Designing an antibody Fv against a Piscinibacter copper-binding protein

The target, a copper-binding protein from Piscinibacter: MKRRLLLQSLGTAVAATAMSAGMAEPLPSDPLRGEIVKIDPERGTVELQHEPIPYLRLPGKRTVFRYHHPTVVLRVKAGDRVIFRADRFDGALVVTGPMIPLPR

The starting Fv, with its heavy-chain and light-chain variable domains: VH: EVQLVQSGAEVKKPGESLKISCKGSGYNFTYSYIGWVRQMPGKGLEWMGIISVPLGITRYSPSFQGQVTISADKSISTAYLQWSSLKASDTAMYYCARLNKRTAPYDFWGQGTLVTVSS VL: DIVMTQSPDSLAVSLGERATINCKSSQSLDELYGLPYVLAWYQQKPGQPPKLLIYWASKRASGVPDRFSGSGSGTDFTLTISSLQAEDVAVYYCQQIGPDTSTFGQGTKVEIK

A model of the two together, with the target as the first chain:
């Protein structure tokens, strides 16, 4: 029950962008940008080179994320630039919705 | 080789609790995705939900949300489907199935567990 | 939620003849803009669990005879048995598979005429 509710709220996020002196930081529902380094379907992981994600305490570097369903990565491959969403669940870093490849 | 072996048939009364099991073998269960499917007598297949075993993350059909609990125990390669209070309308065959981690269809199915709930 | 509707509900076909089963989704399963739905077909014989036949709308699963083929996109999908055999008497189900939910069609019973 509780785990399902957490993931339902993250699937509908629209990018929120603010221009101000302090520049708004990304929120958990905001789309993030990255490049896929590697997908490991055996373990259900994706390695991304990504922008900084302060709410996850991640600098803009390479991070291995997990995913909850094979269809999250079905349409993407290593080298693709992508839009994704991520959050932390029980200590794990999780891509929480389908990854969307960006046009070349 | 890949097998999903389900617990045996159950005969229960309304209001009783029940937890049925699905044990995976022949592959690495800890990195798998296990779905549950109901088939009422003489009726079609109904997707109930799925668990991502490595994460413990579950998703439920809206029709089954709040009606059942899906869980897993990695240490014994077993997924579970659980009711806190059975109804006569829960009488059905229940299948577990493995979602293919590369292609996403349900490629291996358990033999089914018949649950009969009668007054 | 996505509703999958099969037609017909039952179908009687002579041995060696073509059987055609349709599956229609209430929303496009088109893969544009990152909703990676999977469309699959299953065969269920009496007293047995379902068996995967087709995935990604048109790919045959391992060990599935060539007489089974799948096609379609968007909202309309078809399973074809090009030359019905006695062992093909079963109920056939389509299924859409998304990252959060999945739905079966109501099933199509195929019998020998």
């Amino acid at each position: 029950m509780k785990r399902r509710l957490l993931l339902q709220s993250l699937g509908t996020a629209v990018a929120a962008t603010a221009m101000s002196a302090g520049m708004a930081e990304p929120l958990p529902s905001d789309p993030l940008r990255g490049e896929i380094v590697k997908i490991d379907p055996e373990r259900g992981t994706v390695e991304l080179q990504h922008e900084p994600i302060p709410y996850l305490r991640l600098p803009g570097k390479r991070t291995v994320f997990r995913y909850h369903h094979p269809t999250v990565v079905l349409r993407v491959k290593a080298g693709d630039r992508v839009i994704f969403r991520a959050d932390r669940f029980d200590g794990a870093l999780v891509v929480t919705g389908p990854m969307i490849p960006l046009p070349r | 080789e890949v097998q999903l072996v389900q617990s045996g048939a159950e005969v229960k009364k309304p209001g009783e609790s029940l937890k049925i099991s699905c044990k995976g073998s022949g592959y690495n269960f800890t990195y798998s995705y296990i779905g549950w499917v109901r088939q009422m007598p003489g009726k079609g297949l109904e997707w109930m939900g799925i668990i991502s075993v490595p994460l413990g993350i579950t998703r439920y059909s809206p029709s089954f949300q709040g009606q059942v609990t899906i869980s897993a125990d990695k240490s014994i390669s077993t997924a579970y489907l659980q009711w806190s209070s059975l109804k006569a309308s829960d009488t059905a065959m229940y299948y577990c199935a493995r979602l293919n981690k590369r292609t996403a269809p349900y490629d291996f199915w358990g033999q089914g567990t018949l649950v009969t709930v009668s007054s | 939620d996505i509703v999958m509707t099969q037609s017909p509900d039952s179908l009687a076909v002579s041995l060696g003849e073509r059987a055609t089963i349709n599956c229609k989704s209430s929303q496009s399963l088109d893969e544009l803009y990152g909703l990676p739905y999977v469309l699959a077909w299953y065969q269920q014989k009496p007293g047995q669990p379902p068996k995967l036949l087709i995935y990604w709308a048109s790919k045959r699963a391992s060990g599935v005879p060539d007489r089974f083929s799948g096609s379609g996109s968007g909202t309309d999908f078809t399973l074809t048995i090009s030359s019905l055999q006695a062992e093909d008497v079963a109920v056939y189900y389509c299924q859409q598979i998304g990252p959060d939910t999945s739905t079966f069609g109501q099933g199509t019973k195929v019998e020998i005429k």

Numbering runs sequentially along each chain, with no antibody scheme. All the structures and binding outcomes here come from computation, and none has been measured.

The site centers on the target's loop histidines, H68 and H69, and the helix beginning at P70. The heavy-chain loops surround H68 and reach across to target P41, E42 and R43. The light-chain loops cover target T71, L74, R75 and P98 and hydrogen-bond to both histidines through their backbone. Each mutant is compared with the parent sequence, the best design up to that point.

Mutant 1 is heavy-chain T58R/R102P. T58 has no lasting target contact, while R102 lies against target P41. Predicted affinity is much lower. R58 finds no partner, and the new proline only grazes target P41, P70 and L74. Proline may lack the reach needed here or distort CDR-H3, though R58 could share the blame.

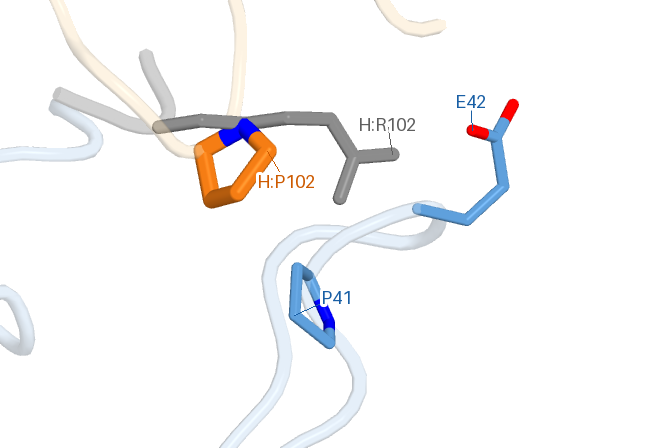
Heavy-chain R102P near target P41 and E42, with the old side chain gray, the new one orange and target residues blue. Only one of the repeated predictions is pictured each time, with dashes for its possible hydrogen bonds; a bond that most other predictions lack is treated as absent in the text.

Mutant 2 is light-chain P99E/D100E, in CDR-L3. P99 hydrogen-bonds through its backbone to target H68 and rests on target P98; D100 only brushes H68. The pair is predicted to impair binding severely, and the Fv cannot be placed reliably. Proline restricts the backbone, so replacing it may loosen the turn that presents that hydrogen bond.

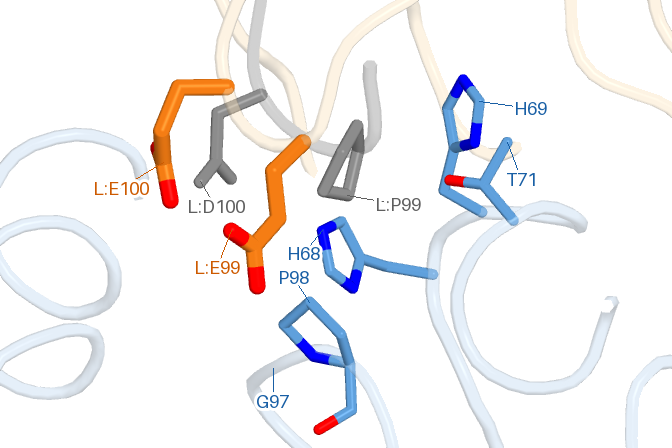
Light-chain P99E/D100E, overlaid on the parent's pose, with target H68, H69, T71, G97 and P98.

Mutant 3 is light-chain E31Y/I97P. E31 makes no steady contact, and I97 sits at the fringe of target H69 and T71. This mutant underperforms badly in silico, even though light-chain Y31 and L35 now both lean on target R75. P97 keeps only faint contact with H69. Perhaps proline bends CDR-L3 out of shape, which the contacts alone would not reveal.

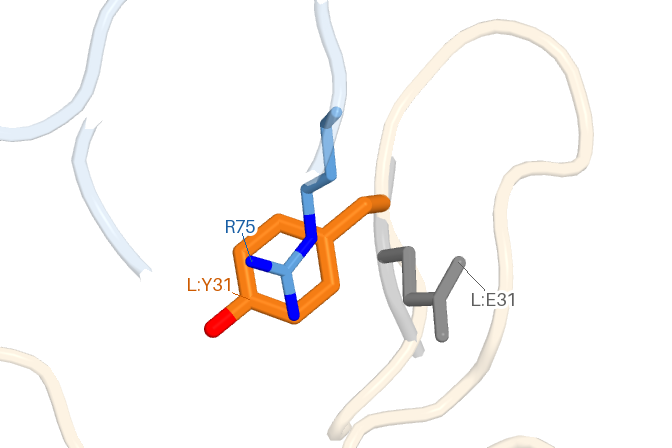
Light-chain E31Y beside target R75.

Mutant 4 combines heavy-chain K101P with light-chain P36A. K101 forms a salt bridge with target E42 and a hydrogen bond to its backbone; P36 rests against target L74 and R75. The combination is predicted to improve binding and becomes the parent sequence. A36 keeps both contacts, while P101 gives up the polar bonds and just skims target P41, E42 and P70. Proline may steady CDR-H3, or alanine may let CDR-L1 settle, but we cannot separate the two.

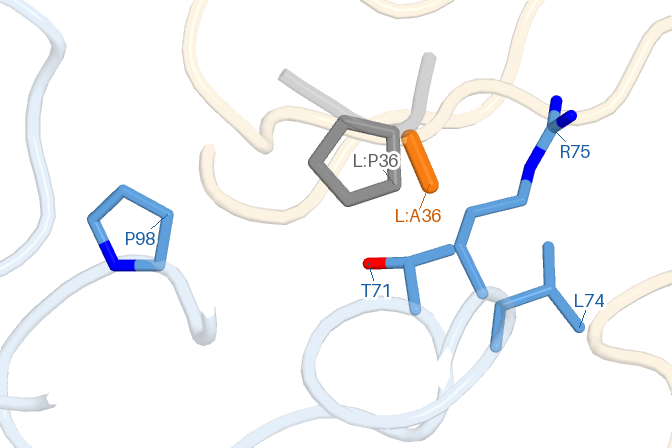
Light-chain P36A with target T71, L74, R75 and P98.

Mutant 5 is heavy-chain S52N/P54K, in CDR-H2. S52 sits against target H68, and P54 lightly touches target R66. The change is computed to be strongly unfavorable, with no dependable binding geometry. Asparagine may crowd the histidine, while lysine removes a backbone constraint and brings positive charge near an arginine.

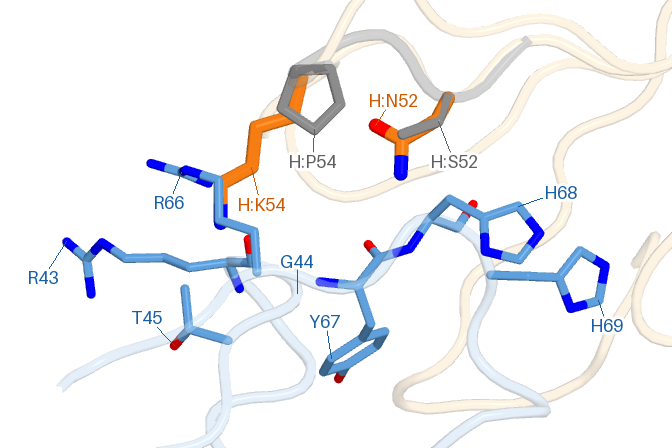
Heavy-chain S52N/P54K, overlaid on the parent's pose, with target R43 to T45 and R66 to H69.

Mutant 6 pairs heavy-chain L99A with light-chain A36P, a reversion. L99 covers target H69 and P70, and A36 meets target L74 and R75. Predicted affinity is lower. A99 loses steady contact and P36 hardly reaches its neighbors, although light-chain D100 gains a hydrogen bond to target H68. That bond apparently cannot repay the packing lost at two positions.

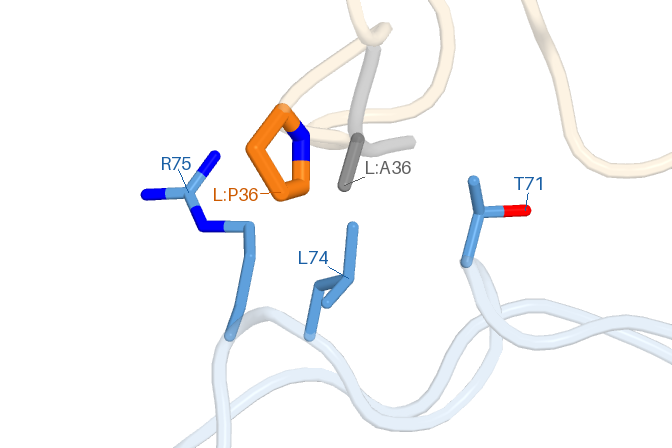
Light-chain A36P with target T71, L74 and R75.

Mutant 7 is light-chain L35T/D100T. L35 lies on target P98, while D100 skims target G11 and H68. Predicted binding is essentially unchanged, so we keep the parent sequence. T35 retains a trace of contact with P98, and T100 has no steady partner. Neither the leucine's bulk nor the aspartate's charge seems essential.

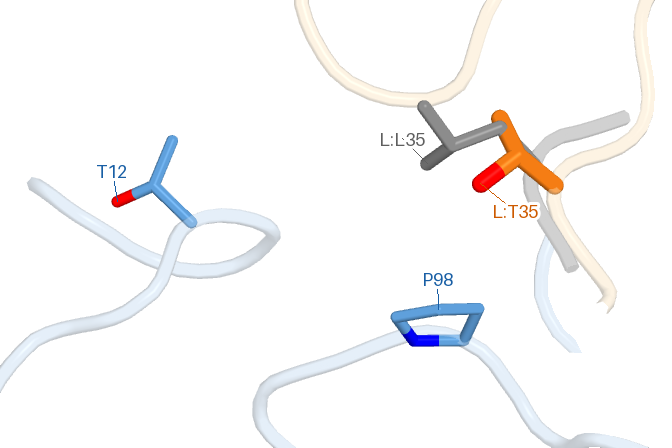
Light-chain L35T near target T12 and P98.

Mutant 8 combines heavy-chain R59Y with light-chain P99L. In this parent, R59 grazes target L7 and H68, and P99 makes its backbone hydrogen bond to H68. The mutations are predicted to diminish binding sharply, leaving the Fv's position uncertain. Leucine is nonpolar like proline, which hints that the ring's shape is what counts, though Y59 may also disturb H68.

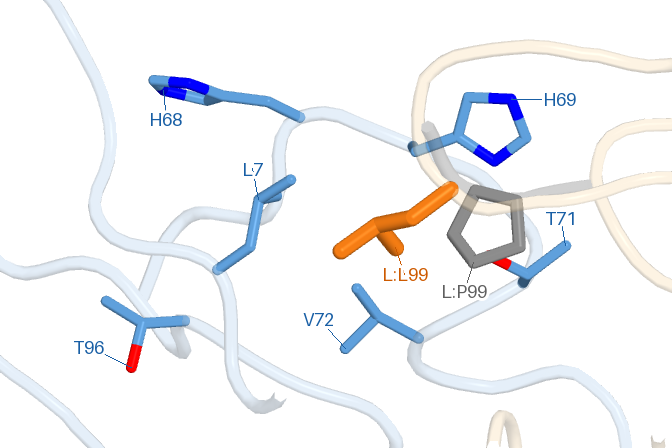
Light-chain P99L with target L7, H68, H69, T71, V72 and T96.

Mutant 9 joins heavy-chain G56F to light-chain D100N. G56 has no regular target contact, and D100 is at the edge of target G11 and H68. Predicted affinity is far lower. The Fv shifts on the target; N100 hydrogen-bonds to H68, and F56 finds no partner. Since position 100 tolerated threonine, suspicion falls on losing the glycine, which may allow a tight CDR-H2 turn.

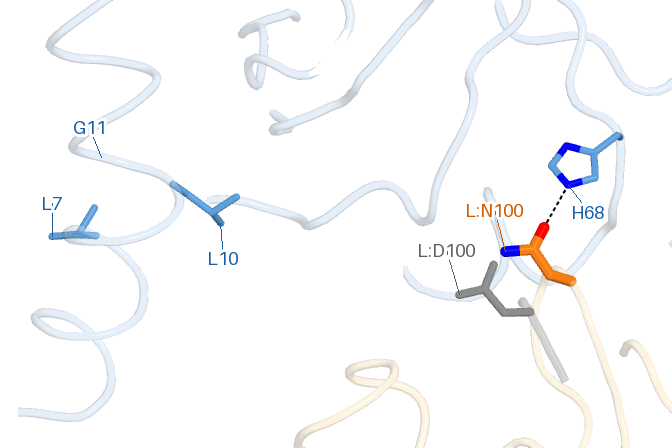
Light-chain D100N with target L7, L10, G11 and H68.

Mutant 10 is light-chain P99D/D100E, replacing the proline bonded to target H68 and the aspartate that brushes G11 and H68. It underperforms by a wide margin in silico, and no trustworthy arrangement emerges. Three different replacements for P99 now share this result. Each had a companion mutation, but losing the proline is the simplest common explanation.

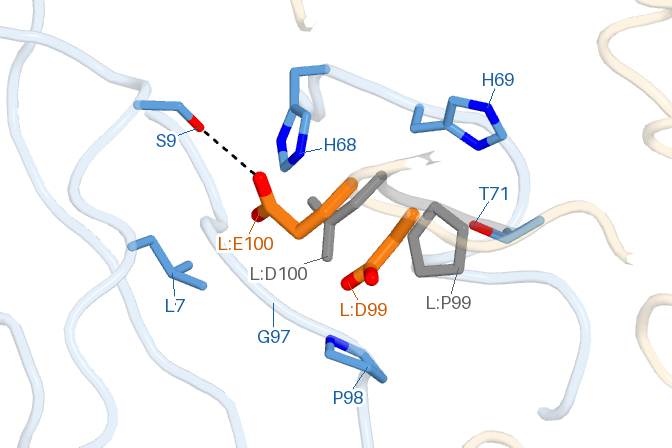
Light-chain P99D/D100E with target L7, S9, H68, H69, T71, G97 and P98.

Mutant 11 is light-chain Y33F/Y37S, in CDR-L1. Y33 has marginal contact with target P98 and I100, as does Y37 with target L74 and R75. The pair is predicted to impair binding greatly. F33 actually sits more firmly on I100, and S37 still grazes R75. These contacts explain little; the Y37 ring may support the loop itself.

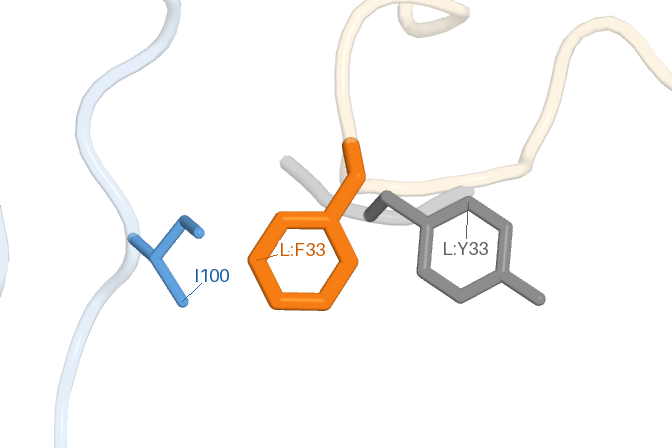
Light-chain Y33F beside target I100.

Mutant 12 is light-chain Y33L/L35P. Y33 skims target P98 and I100, and L35 rests on P98. Together they are predicted to boost binding, giving us a new parent sequence. L33 just reaches target I100, and P35 just reaches R75 and P98. The gains appear elsewhere: light-chain E31 and G34 form backbone hydrogen bonds with target R75, and light-chain P99 settles against target H69. The pair probably reshapes CDR-L1 to fit the arginine.

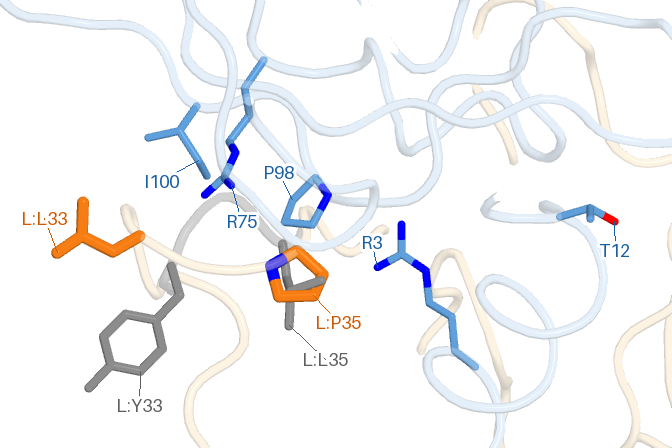
Light-chain Y33L/L35P with target R3, T12, R75, P98 and I100.

Mutant 13 is heavy-chain R59F/L99F. R59 now lies against target H68, and L99 against target H69 and P70. The result is computed to be highly unfavorable, and the docking is unreliable. Rigid aromatic rings may not fit around the histidines. With mutant 6, this suggests that heavy-chain position 99 suits a medium-sized side chain.

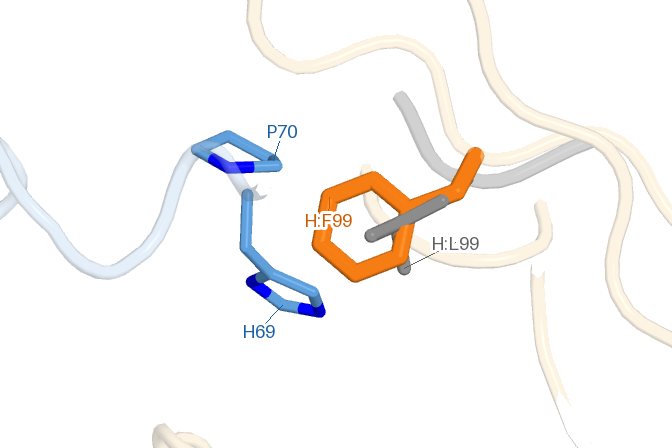
Heavy-chain L99F, overlaid on the parent's pose, with target H69 and P70.

Mutant 14 combines heavy-chain L55I with light-chain G98K. L55 contacts target R66, H68 and V94, and G98 makes a backbone hydrogen bond to target H69. Predicted affinity is drastically lower. I55 keeps all three contacts, but K98 only brushes H69 and T71, and light-chain P99 now meets T71. The backbone bonds to both histidines and to target R75 disappear. Lysine is the likelier cause, since a long side chain could displace this close-fitting loop.

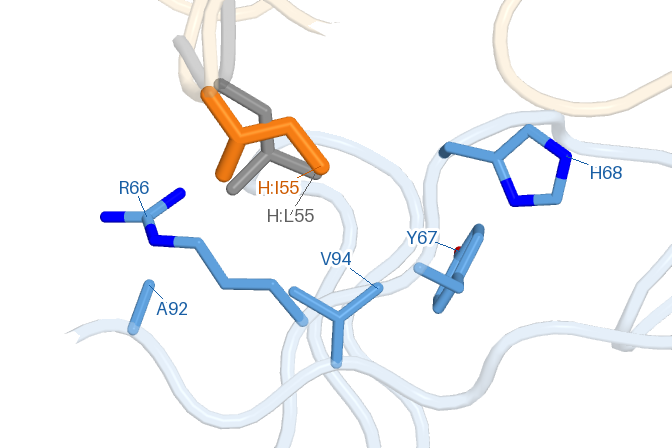
Heavy-chain L55I with target R66, Y67, H68, A92 and V94.

Mutant 15 pairs the heavy-chain reversion P101K with light-chain E31D. P101 grazes target P41 and P70, and E31 has its backbone hydrogen bond to target R75. This mutant underperforms in silico. K101 regains its salt bridge and hydrogen bond with target E42, and D31 trades the backbone bond for a salt bridge with R75. Such charge pairs, competing with water, may be worth less than well-set loops.

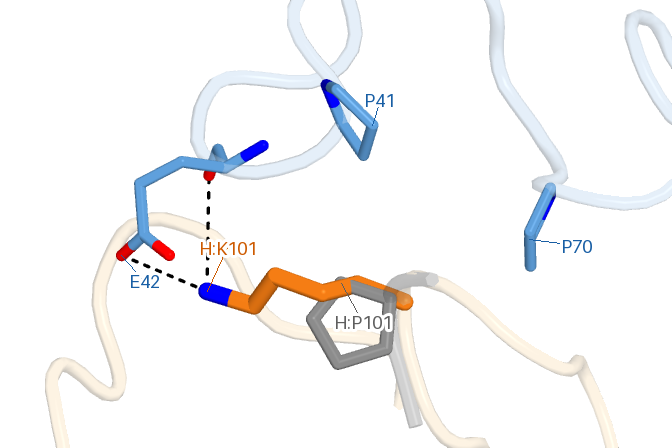
Heavy-chain P101K with target P41, E42 and P70.

The best design overall is mutant 12, carrying heavy-chain K101P and light-chain Y33L/L35P/P36A. Its predicted affinity is far higher than the starting design's, and its interface is modelled with confidence.

Its sequence: VH: EVQLVQSGAEVKKPGESLKISCKGSGYNFTYSYIGWVRQMPGKGLEWMGIISVPLGITRYSPSFQGQVTISADKSISTAYLQWSSLKASDTAMYYCARLNPRTAPYDFWGQGTLVTVSS VL: DIVMTQSPDSLAVSLGERATINCKSSQSLDELLGPAYVLAWYQQKPGQPPKLLIYWASKRASGVPDRFSGSGSGTDFTLTISSLQAEDVAVYYCQQIGPDTSTFGQGTKVEIK

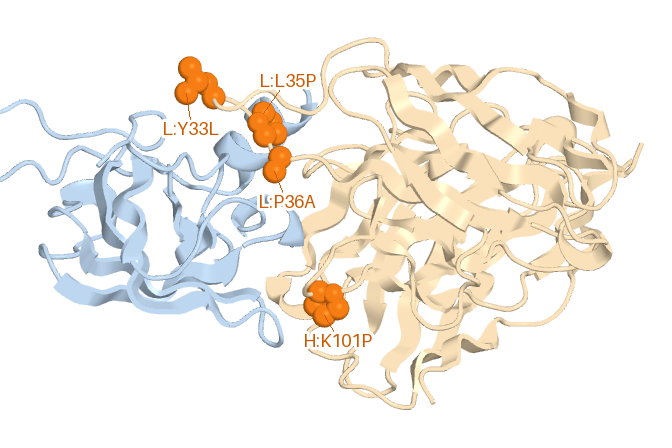
The final complex, with the target pale blue, the Fv pale orange and side chains that differ from the start as orange spheres.

So what does this target want? The predictions favor a close fit around its H68, H69 and P70. On the heavy-chain side, that means aromatic Y33, small S52, aliphatic L55, I57 and L99, and long, flexible R59. On the light-chain side, it means G98 and P99, whose backbone bonds to the histidines.

At the flanks, they favor heavy-chain P101 beside R102, which ends up salt-bridged to target E42. They also favor light-chain A36 and W56 against target L74, and a CDR-L1 with L33 and P35 that offers its backbone to target R75.

Because mutations came in pairs, individual assignments remain inferences. Still, the predictions argue against extra bulk beside the histidines, against replacing the glycines and prolines of CDR-H2 and CDR-L3, and against adding salt bridges at the expense of loop shape.